The target was a bacterial methylated-DNA--protein-cysteine methyltransferase.

Target sequence: MGIAEDDGQIAHVFFEKDSPSVGDEDGEAPVLQEAFQQLNAYFQGRLKTFSLPLCLKGTVFQHKVWQATLQCPYGRTTTYKDLAVYINNPKASRAVGLALNKNPLPIFIPCHRVLGRYGDLTGYRGGLALKETLLQWERGKYS

Starting nanobody, numbered sequentially rather than by an antibody scheme: DVQLVESGGGLVQPGGSLRLSCAASESTISLYAIAWYRQGPGEQRELVAVILPFDFKHYADSVKGRFTISRDNAKNMVYLLMSNLRPEDTAVYYCNRFNRGPWGQGTQVTVSS

Computed backbone of the complex, before any changes:
């Protein structure tokens, strides 16, 4: 898993199958250090809401979908249909799914929390095994 | 469905070390959360450690600093290295997907002076 920044903001998350391009090794940006610290806290169960500057480049519709997805709390889920309703475009469930497939910042923008009508996982940029794992971790008991 | 089989338990003196192994039936364990649990005599089963995707790790407070969870993706193995063992670590240890049943047979760890 890799993370790229742009001008002090988190710009892209890479999973292993995305193969990172040759990167700059001259230094490590402070925002990247903070992002990995928050990811560690998230996987420790200590952090449930990320507080990071995000660089979101996309269409107006994609922005609406990604911003609405950010509102889905840790340990909770929503549906493609409910997101479509939330952004005042109730017939756009398929387009919502396409926008989530283009999410540049998975985990930080929690598209893993968005399910089909019957709880089906449907798709995820990191693969369905990772989507299921993130959901199970967020539902889990720490005692 | 991934099958997980525990091994490596035994008798050890207090202060000793032991490494438990968890063998997986499938090669995709790197994307799962794999957990070690334990159940002592007359006790409830409790979470000990979890290894998450991208090698993030979580430990119960009772074992922090003494136990280390790790994964070998090439061998489809998860390990629990237990150091500075105490009599209260005596339990049957289970390996499973985090927050999933059913449970395997487990592997007995006995720490006795």
């Amino acid at each position: 898993m890799g993370i790229a920044e742009d001008d002090g903001q988190i710009a892209h998350v890479f999973f292993e199958k995305d193969s990172p391009s040759v990167g700059d090794e001259d230094g490590e940006a402070p925002v990247l250090q903070e992002a990995f610290q928050q990811l560690n806290a998230y996987f420790q169960g200590r952090l449930k809401t990320f507080s990071l500057p995000l660089c979101l480049k996309g269409t107006v519709f994609q922005h609406k979908v990604w911003q609405a997805t950010l509102q889905c709390p840790y340990g909770r889920t929503t549906t493609y249909k409910d997101l479509a309703v939330y952004i005042n475009n109730p017939k756009a469930s398929r387009a919502v799914g396409l926008a989530l497939n283009k999410n540049p910042l998975p985990i930080f923008i929690p598209c893993h929390r968005v399910l089909g009508r019957y709880g089906d996982l449907t798709g995820y940029r990191g693969g369905l095994a990772l989507k299921e794992t993130l959901l199970q971790w967020e539902r889990g008991k720490y005692s | 469905d991934v099958q997980l089989v525990e091994s490596g338990g035994g008798l050890v003196q207090p202060g000793g070390s032991l490494r438990l192994s968890c063998a997986a039936s499938e090669s995709t364990i790197s994307l799962y959360a794999i957990a070690w649990y334990r159940q002592g005599p007359g006790e409830q089963r409790e979470l000990v450690a979890v290894i998450l995707p991208f090698d993030f790790k979580h430990y119960a407070d009772s074992v922090k600093g003494r136990f280390t969870i790790s994964r070998d993706n090439a061998k489809n193995m998860v390990y629990l290295l237990m150091s500075n063992l105490r009599p209260e670590d005596t339990a049957v240890y289970y390996c499973n997907r985090f927050n999933r049943g059913p449970w395997g047979q487990g592997t007995q760890v006995t720490v006795s002076s």

All structures and binding outcomes described here were computed, not measured.

We began with L31I+F54L. In the binder's CDR1, L31 lay against target A129 and made a backbone hydrogen bond to T133. In CDR2, F54 sat among the target's M1, F15 and L130. The L31I+F54L substitutions were predicted to reduce affinity for the target sharply, and the starting design remained the parent, the best design so far. The variant could not be placed on the target with confidence, so there were no new contacts to inspect. Leucine is greasy like phenylalanine, but it may have been a poor stand-in for a broad, flat ring. Isoleucine's branch near the backbone could also have strained CDR1.

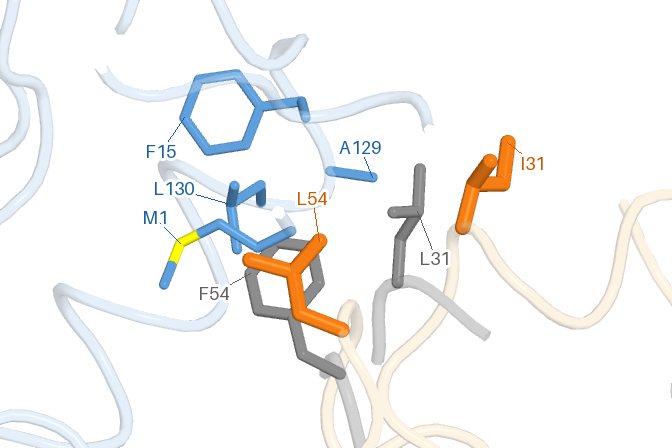
F54L and L31I near target M1, F15, A129 and L130, with old side chains in gray, new ones in orange and target residues in blue. Throughout, dashed lines are the polar contacts of just the one model drawn; the text goes by what most predictions agree on, which may be fewer bonds.

Next came L31S alone, replacing the leucine that touched target A129 and hydrogen-bonded to T133 through its backbone. The prediction was that L31S might render the binder more potent than the parent at binding the target, and it was carried forward. Serine kept both interactions and also reached L130, while binder F54 gained a contact with target F43. A hydrogen bond made by the backbone does not require a large side chain, and trimming this one may have let the loops settle closer to the target's helices.

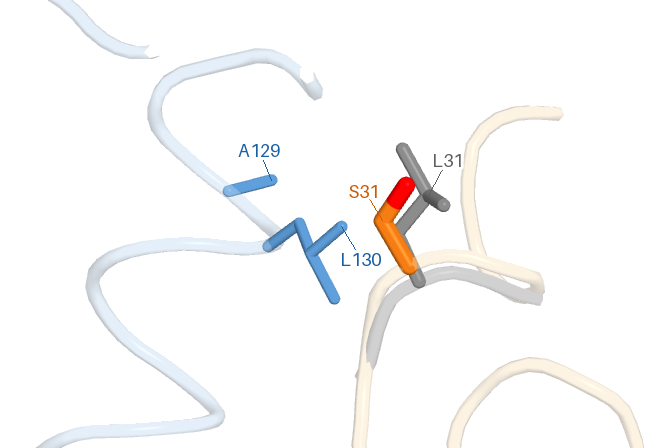
L31S beside target A129 and L130.

In CDR2, we tried K57L. The binder's lysine made a backbone hydrogen bond to target Q44. In the model, K57L seemed to leave affinity intact, and the parent stayed as it was. Leucine made the same bond. Since the interaction belonged to the main chain, exchanging a charged side chain for a hydrophobic one probably mattered little to the target.

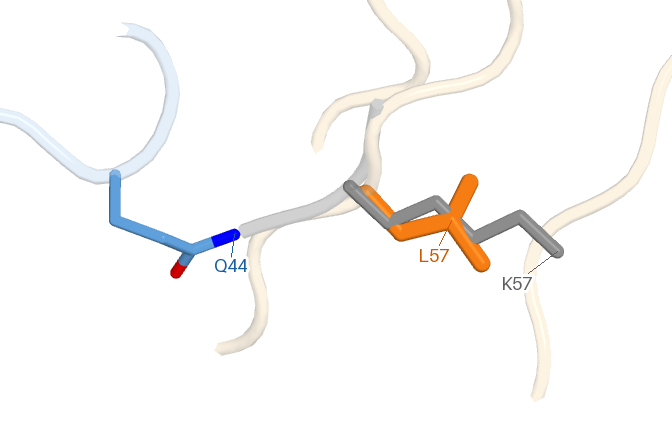
K57L beside target Q44.

The following variant was F54L+K57I. Binder F54 now touched target M1, F15, F43 and L130, and K57 had its backbone bond to Q44. The binder bearing F54L+K57I was predicted to underperform the parent by a wide margin and was set aside. No reliable bound arrangement emerged. F54L had now appeared in two such variants, and position 57 had already accepted leucine, so suspicion fell on the loss of the ring. Still, isoleucine constrains a backbone differently from leucine, and K57I could not be cleared.

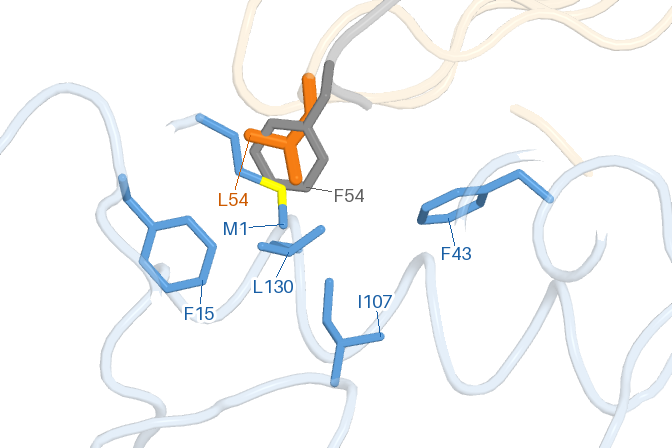
F54L with target M1, F15, F43, I107 and L130.

Back in CDR1, we tried S31D+Y32W. Binder S31 contacted target A129 and L130 and had the backbone bond to T133, while Y32 rested on A129. The S31D+Y32W substitutions were predicted to be about neutral with respect to affinity, and neither was kept. Aspartate preserved the contacts of serine, whereas tryptophan only grazed A129 and T133. This edge of the interface appeared to tolerate both a negative charge and a larger ring without making use of them, although opposing effects could have canceled.

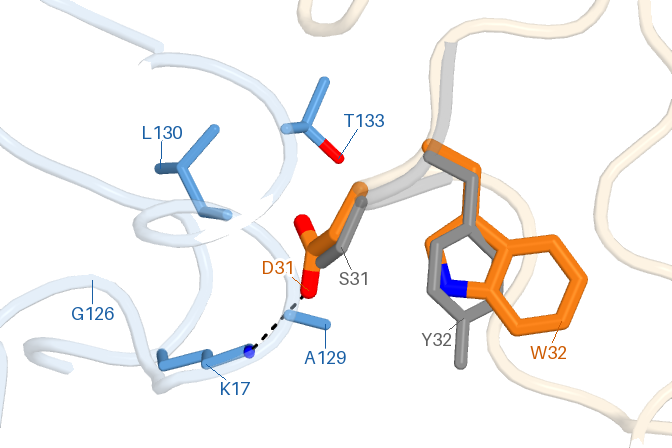
S31D and Y32W with target K17, G126, A129, L130 and T133.

Then came L52F+N99A. In the binder's CDR2, L52 leaned on the target's helical residues F43 and W137. In CDR3, N99 hydrogen-bonded to the backbone of target G140. The computation suggested that L52F+N99A might make the binder more potent at binding the target, and this variant became the parent. F52 retained F43 and W137 and added T133, while A99 gave up the hydrogen bond and nestled against Q136.

The whole pose shifted as well. Binder A33 met T133, F56 reached M1, and H58 formed a hydrogen bond to the backbone of Q44, while S31 lost its contacts with A129, L130 and T133. A phenyl ring plausibly filled the space by the target's aromatic residues better than leucine had, and alanine may have freed CDR3 to move. Because the substitutions arrived together, neither could take the credit alone.

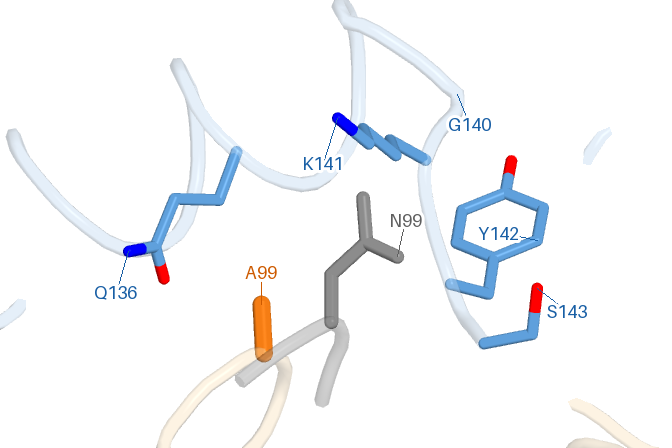
N99A with target Q136, G140, K141, Y142 and S143.

On this parent we tested F56Y+R100N. Binder F56, in CDR2, lay across target M1, L39, N40 and F43, and R100, in CDR3, formed a salt bridge with E132. In the prediction, F56Y+R100N seemed to diminish affinity greatly, so the parent was retained. Tyrosine touched the same residues as phenylalanine, but asparagine found no lasting partner, and binder H58 no longer packed against Q44. A shorter, uncharged side chain cannot replace arginine in an ion pair, which offered a likely explanation. The tyrosine's hydroxyl might have contributed too.

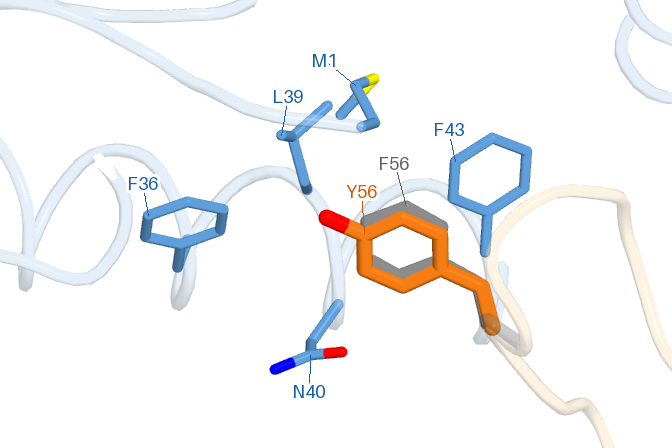
F56Y with target M1, F36, L39, N40 and F43.

F56I+F98N replaced two of the binder's rings at once. F56 covered target M1, L39, N40 and F43, and F98, in CDR3, sat against Q136, W137 and Y142. The binder bearing F56I+F98N fell far short of the parent in predicted binding and was dropped. Isoleucine no longer reached M1. Asparagine lost W137, though it stayed against Q136 and hydrogen-bonded to T133 and Y142.

The pose moved, bringing binder A33 to Y142 and F54 to G2 and I3. Meanwhile F52 lost T133, F54 lost F15, and H58 lost its bond to the Q44 backbone. The new hydrogen bonds apparently did not make up for the lost packing, perhaps because polar groups must give up bonds to water in order to form them.

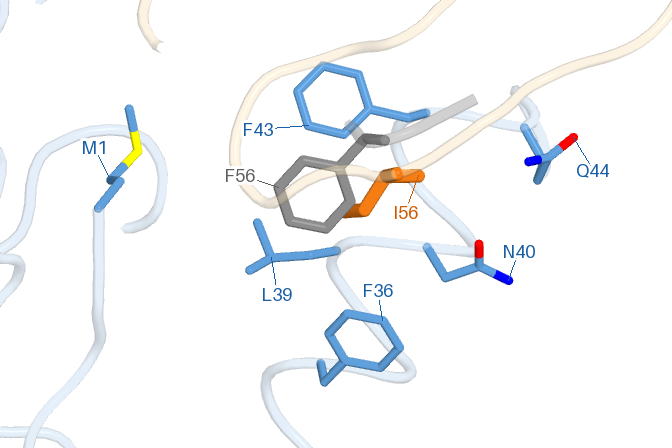
F56I with target M1, F36, L39, N40, F43 and Q44.

We then looked at F56Y by itself, adding just a hydroxyl to the binder ring that spanned target M1, L39, N40 and F43. The F56Y substitution was predicted to reduce affinity for the target, and the parent stood. The ring kept its neighbors, but H58 again lost its packing against Q44. The hydroxyl may have been awkward to accommodate on this largely nonpolar patch, nudging the loop. The setback was smaller than with F56Y+R100N, suggesting that removing the arginine had carried a cost of its own.

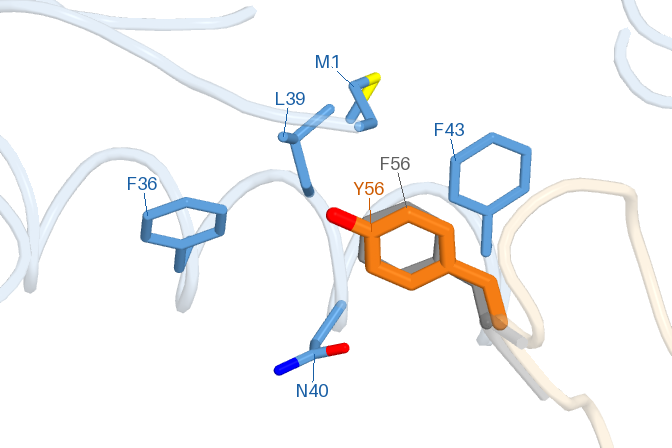
F56Y, as a single substitution, with target M1, F36, L39, N40 and F43.

F98I likewise changed a single residue, the CDR3 phenylalanine that contacted target Q136, W137 and Y142. The model indicated that F98I might leave the binder less potent than the parent at binding the target, and it was not adopted. Isoleucine held on to Y142 alone. Like asparagine before it, it failed to reach W137. Hydrophobicity was evidently not enough, and the position probably needed the length and flat face of a ring to bridge the target's helix and the loop beyond it.

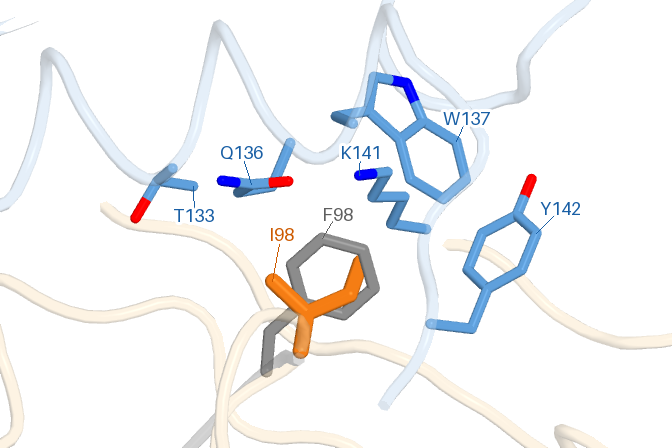
F98I with target T133, Q136, W137, K141 and Y142.

Next was F52W+R100I. Binder F52 was lodged against target F43, T133 and W137, and R100 was paired with E132. F52W+R100I seemed to diminish computed affinity severely, and the parent was unchanged. The model found no convincing way to dock this variant. Tryptophan may have been too large for a space that took leucine and phenylalanine, and isoleucine could not form the salt bridge. Either or both could have been responsible.

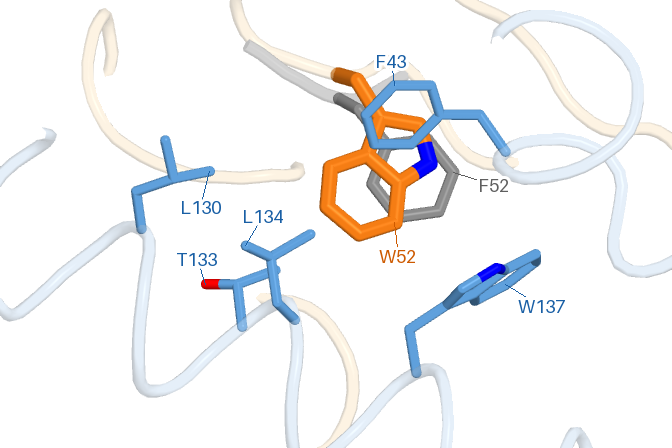
F52W with target F43, L130, T133, L134 and W137.

In Y32H+F54L, we replaced the CDR1 tyrosine resting on target A129 and the CDR2 phenylalanine touching M1, F15 and L130. The binder bearing Y32H+F54L was expected to bind far less well than the parent and was discarded. Histidine only brushed A129. Leucine kept M1 and F15 but lost L130, and binder H58 slipped off its packing with Q44. F54L had now fared badly with three different partners. It had not been isolated, but the simplest reading was that leucine could not span this hydrophobic cluster.

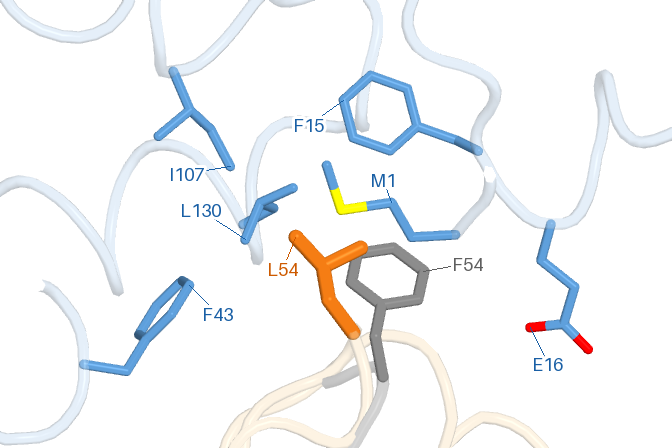
F54L with target M1, F15, E16, F43, I107 and L130.

We also tried Y32L+K57L. Binder Y32 lay against target A129, while K57, in the current pose, made only glancing contact with F43 and Q44. The Y32L+K57L substitutions were predicted to enhance affinity for the target, and both passed into the new parent. Yet L32 hardly met A129, and L57 was as peripheral as the lysine had been. Elsewhere, the binder's framework residue W103 gained a contact with target S143, and its R97 lost a salt bridge to E132. These contacts did not explain the gain. K57L had been neutral on an earlier parent, but that was in a different pose, so the benefit could not be assigned to Y32L.

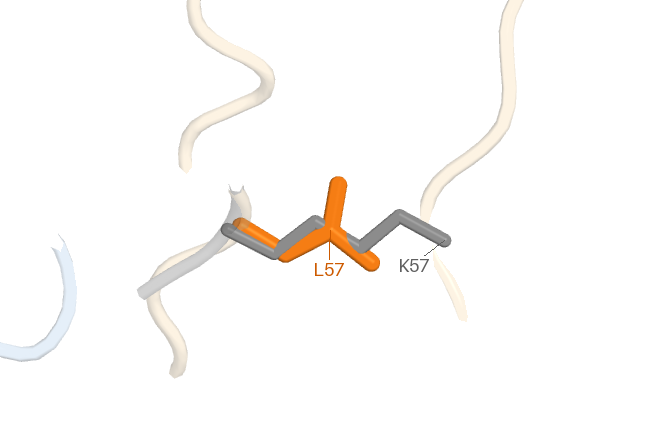
K57L, with no target residue close enough to be drawn.

F54D put a carboxylate in place of the binder ring that touched target M1, F15 and L130. According to the prediction, F54D might render the binder much less potent at binding the target, and the parent was kept. No trustworthy complex was obtained. Here the effect belonged to position 54 alone. Aspartate is short and costly to strip of water, and these nonpolar neighbors would presumably have offered its charge nothing in return.

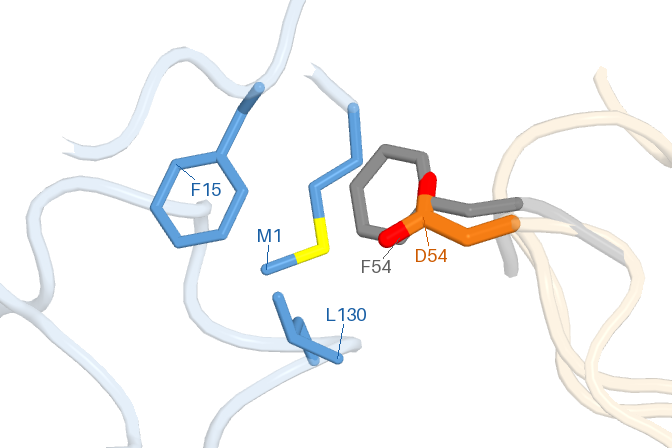
F54D, laid onto the parent's pose, with target M1, F15 and L130.

With F56L+R100G, we changed the binder ring lying over target M1, L39, N40 and F43, along with the arginine paired with E132. F56L+R100G seemed to weaken modelled affinity drastically and was not taken forward. The bound position was again too uncertain to read. Leucine probably covered less of the patch, while glycine removed the charge and may have loosened CDR3. Their shares could not be separated, but the result agreed with the earlier changes at both positions.

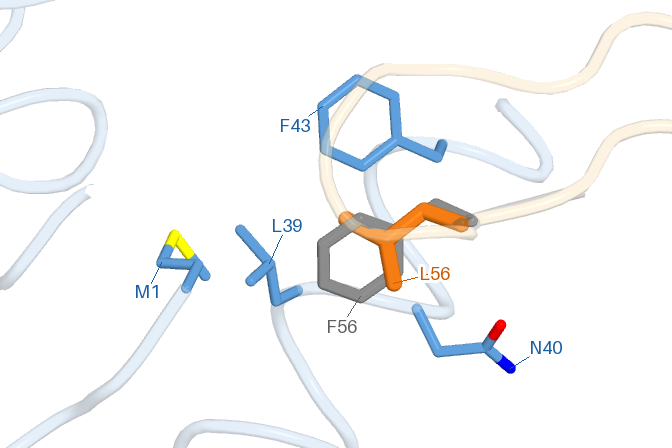
F56L with target M1, L39, N40 and F43.

The best design overall carried L31S+Y32L+L52F+K57L+N99A. It was predicted to bind far better than the starting nanobody, with a confidently modelled interface.

Final sequence: DVQLVESGGGLVQPGGSLRLSCAASESTISSLAIAWYRQGPGEQRELVAVIFPFDFLHYADSVKGRFTISRDNAKNMVYLLMSNLRPEDTAVYYCNRFARGPWGQGTQVTVSS

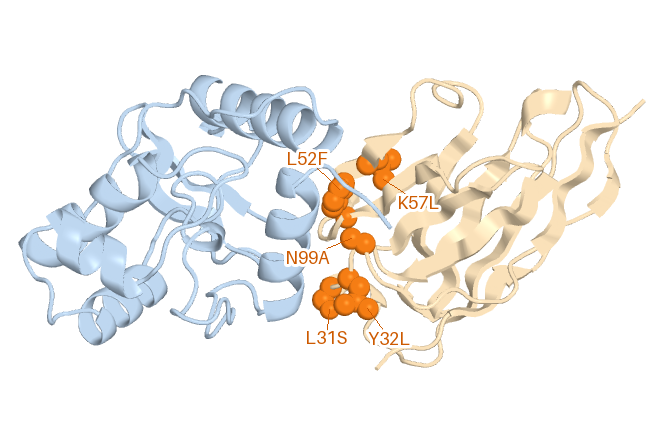
The final complex, with the target in pale blue, the binder in pale orange and the side chains that differ from the start as orange spheres.

Taken together, the predictions favored a binder that laid phenylalanines over the target's hydrophobic surface. These were F54 against M1, F15 and L130, F56 against M1, L39, N40 and F43, and F98 against Q136, W137 and Y142. The best design also had F52 against F43, T133 and W137, and a small A99 beside Q136, though those were only tested as a pair. Around this core, binder H58 held Q44 and W137, and R100 supplied a positive charge for E132. Every variant lacking that arginine fared much worse, although each carried a second substitution.

Binder positions 31, 32 and 57 were more permissive, with a small serine favored at 31 and leucines at the other two. What the predictions argued against was trading the rings at 54, 56 and 98 for aliphatic or polar side chains, placing a negative charge at 54, adding a hydroxyl at 56 and, less certainly, enlarging 52 to tryptophan or giving up the salt bridge from 100.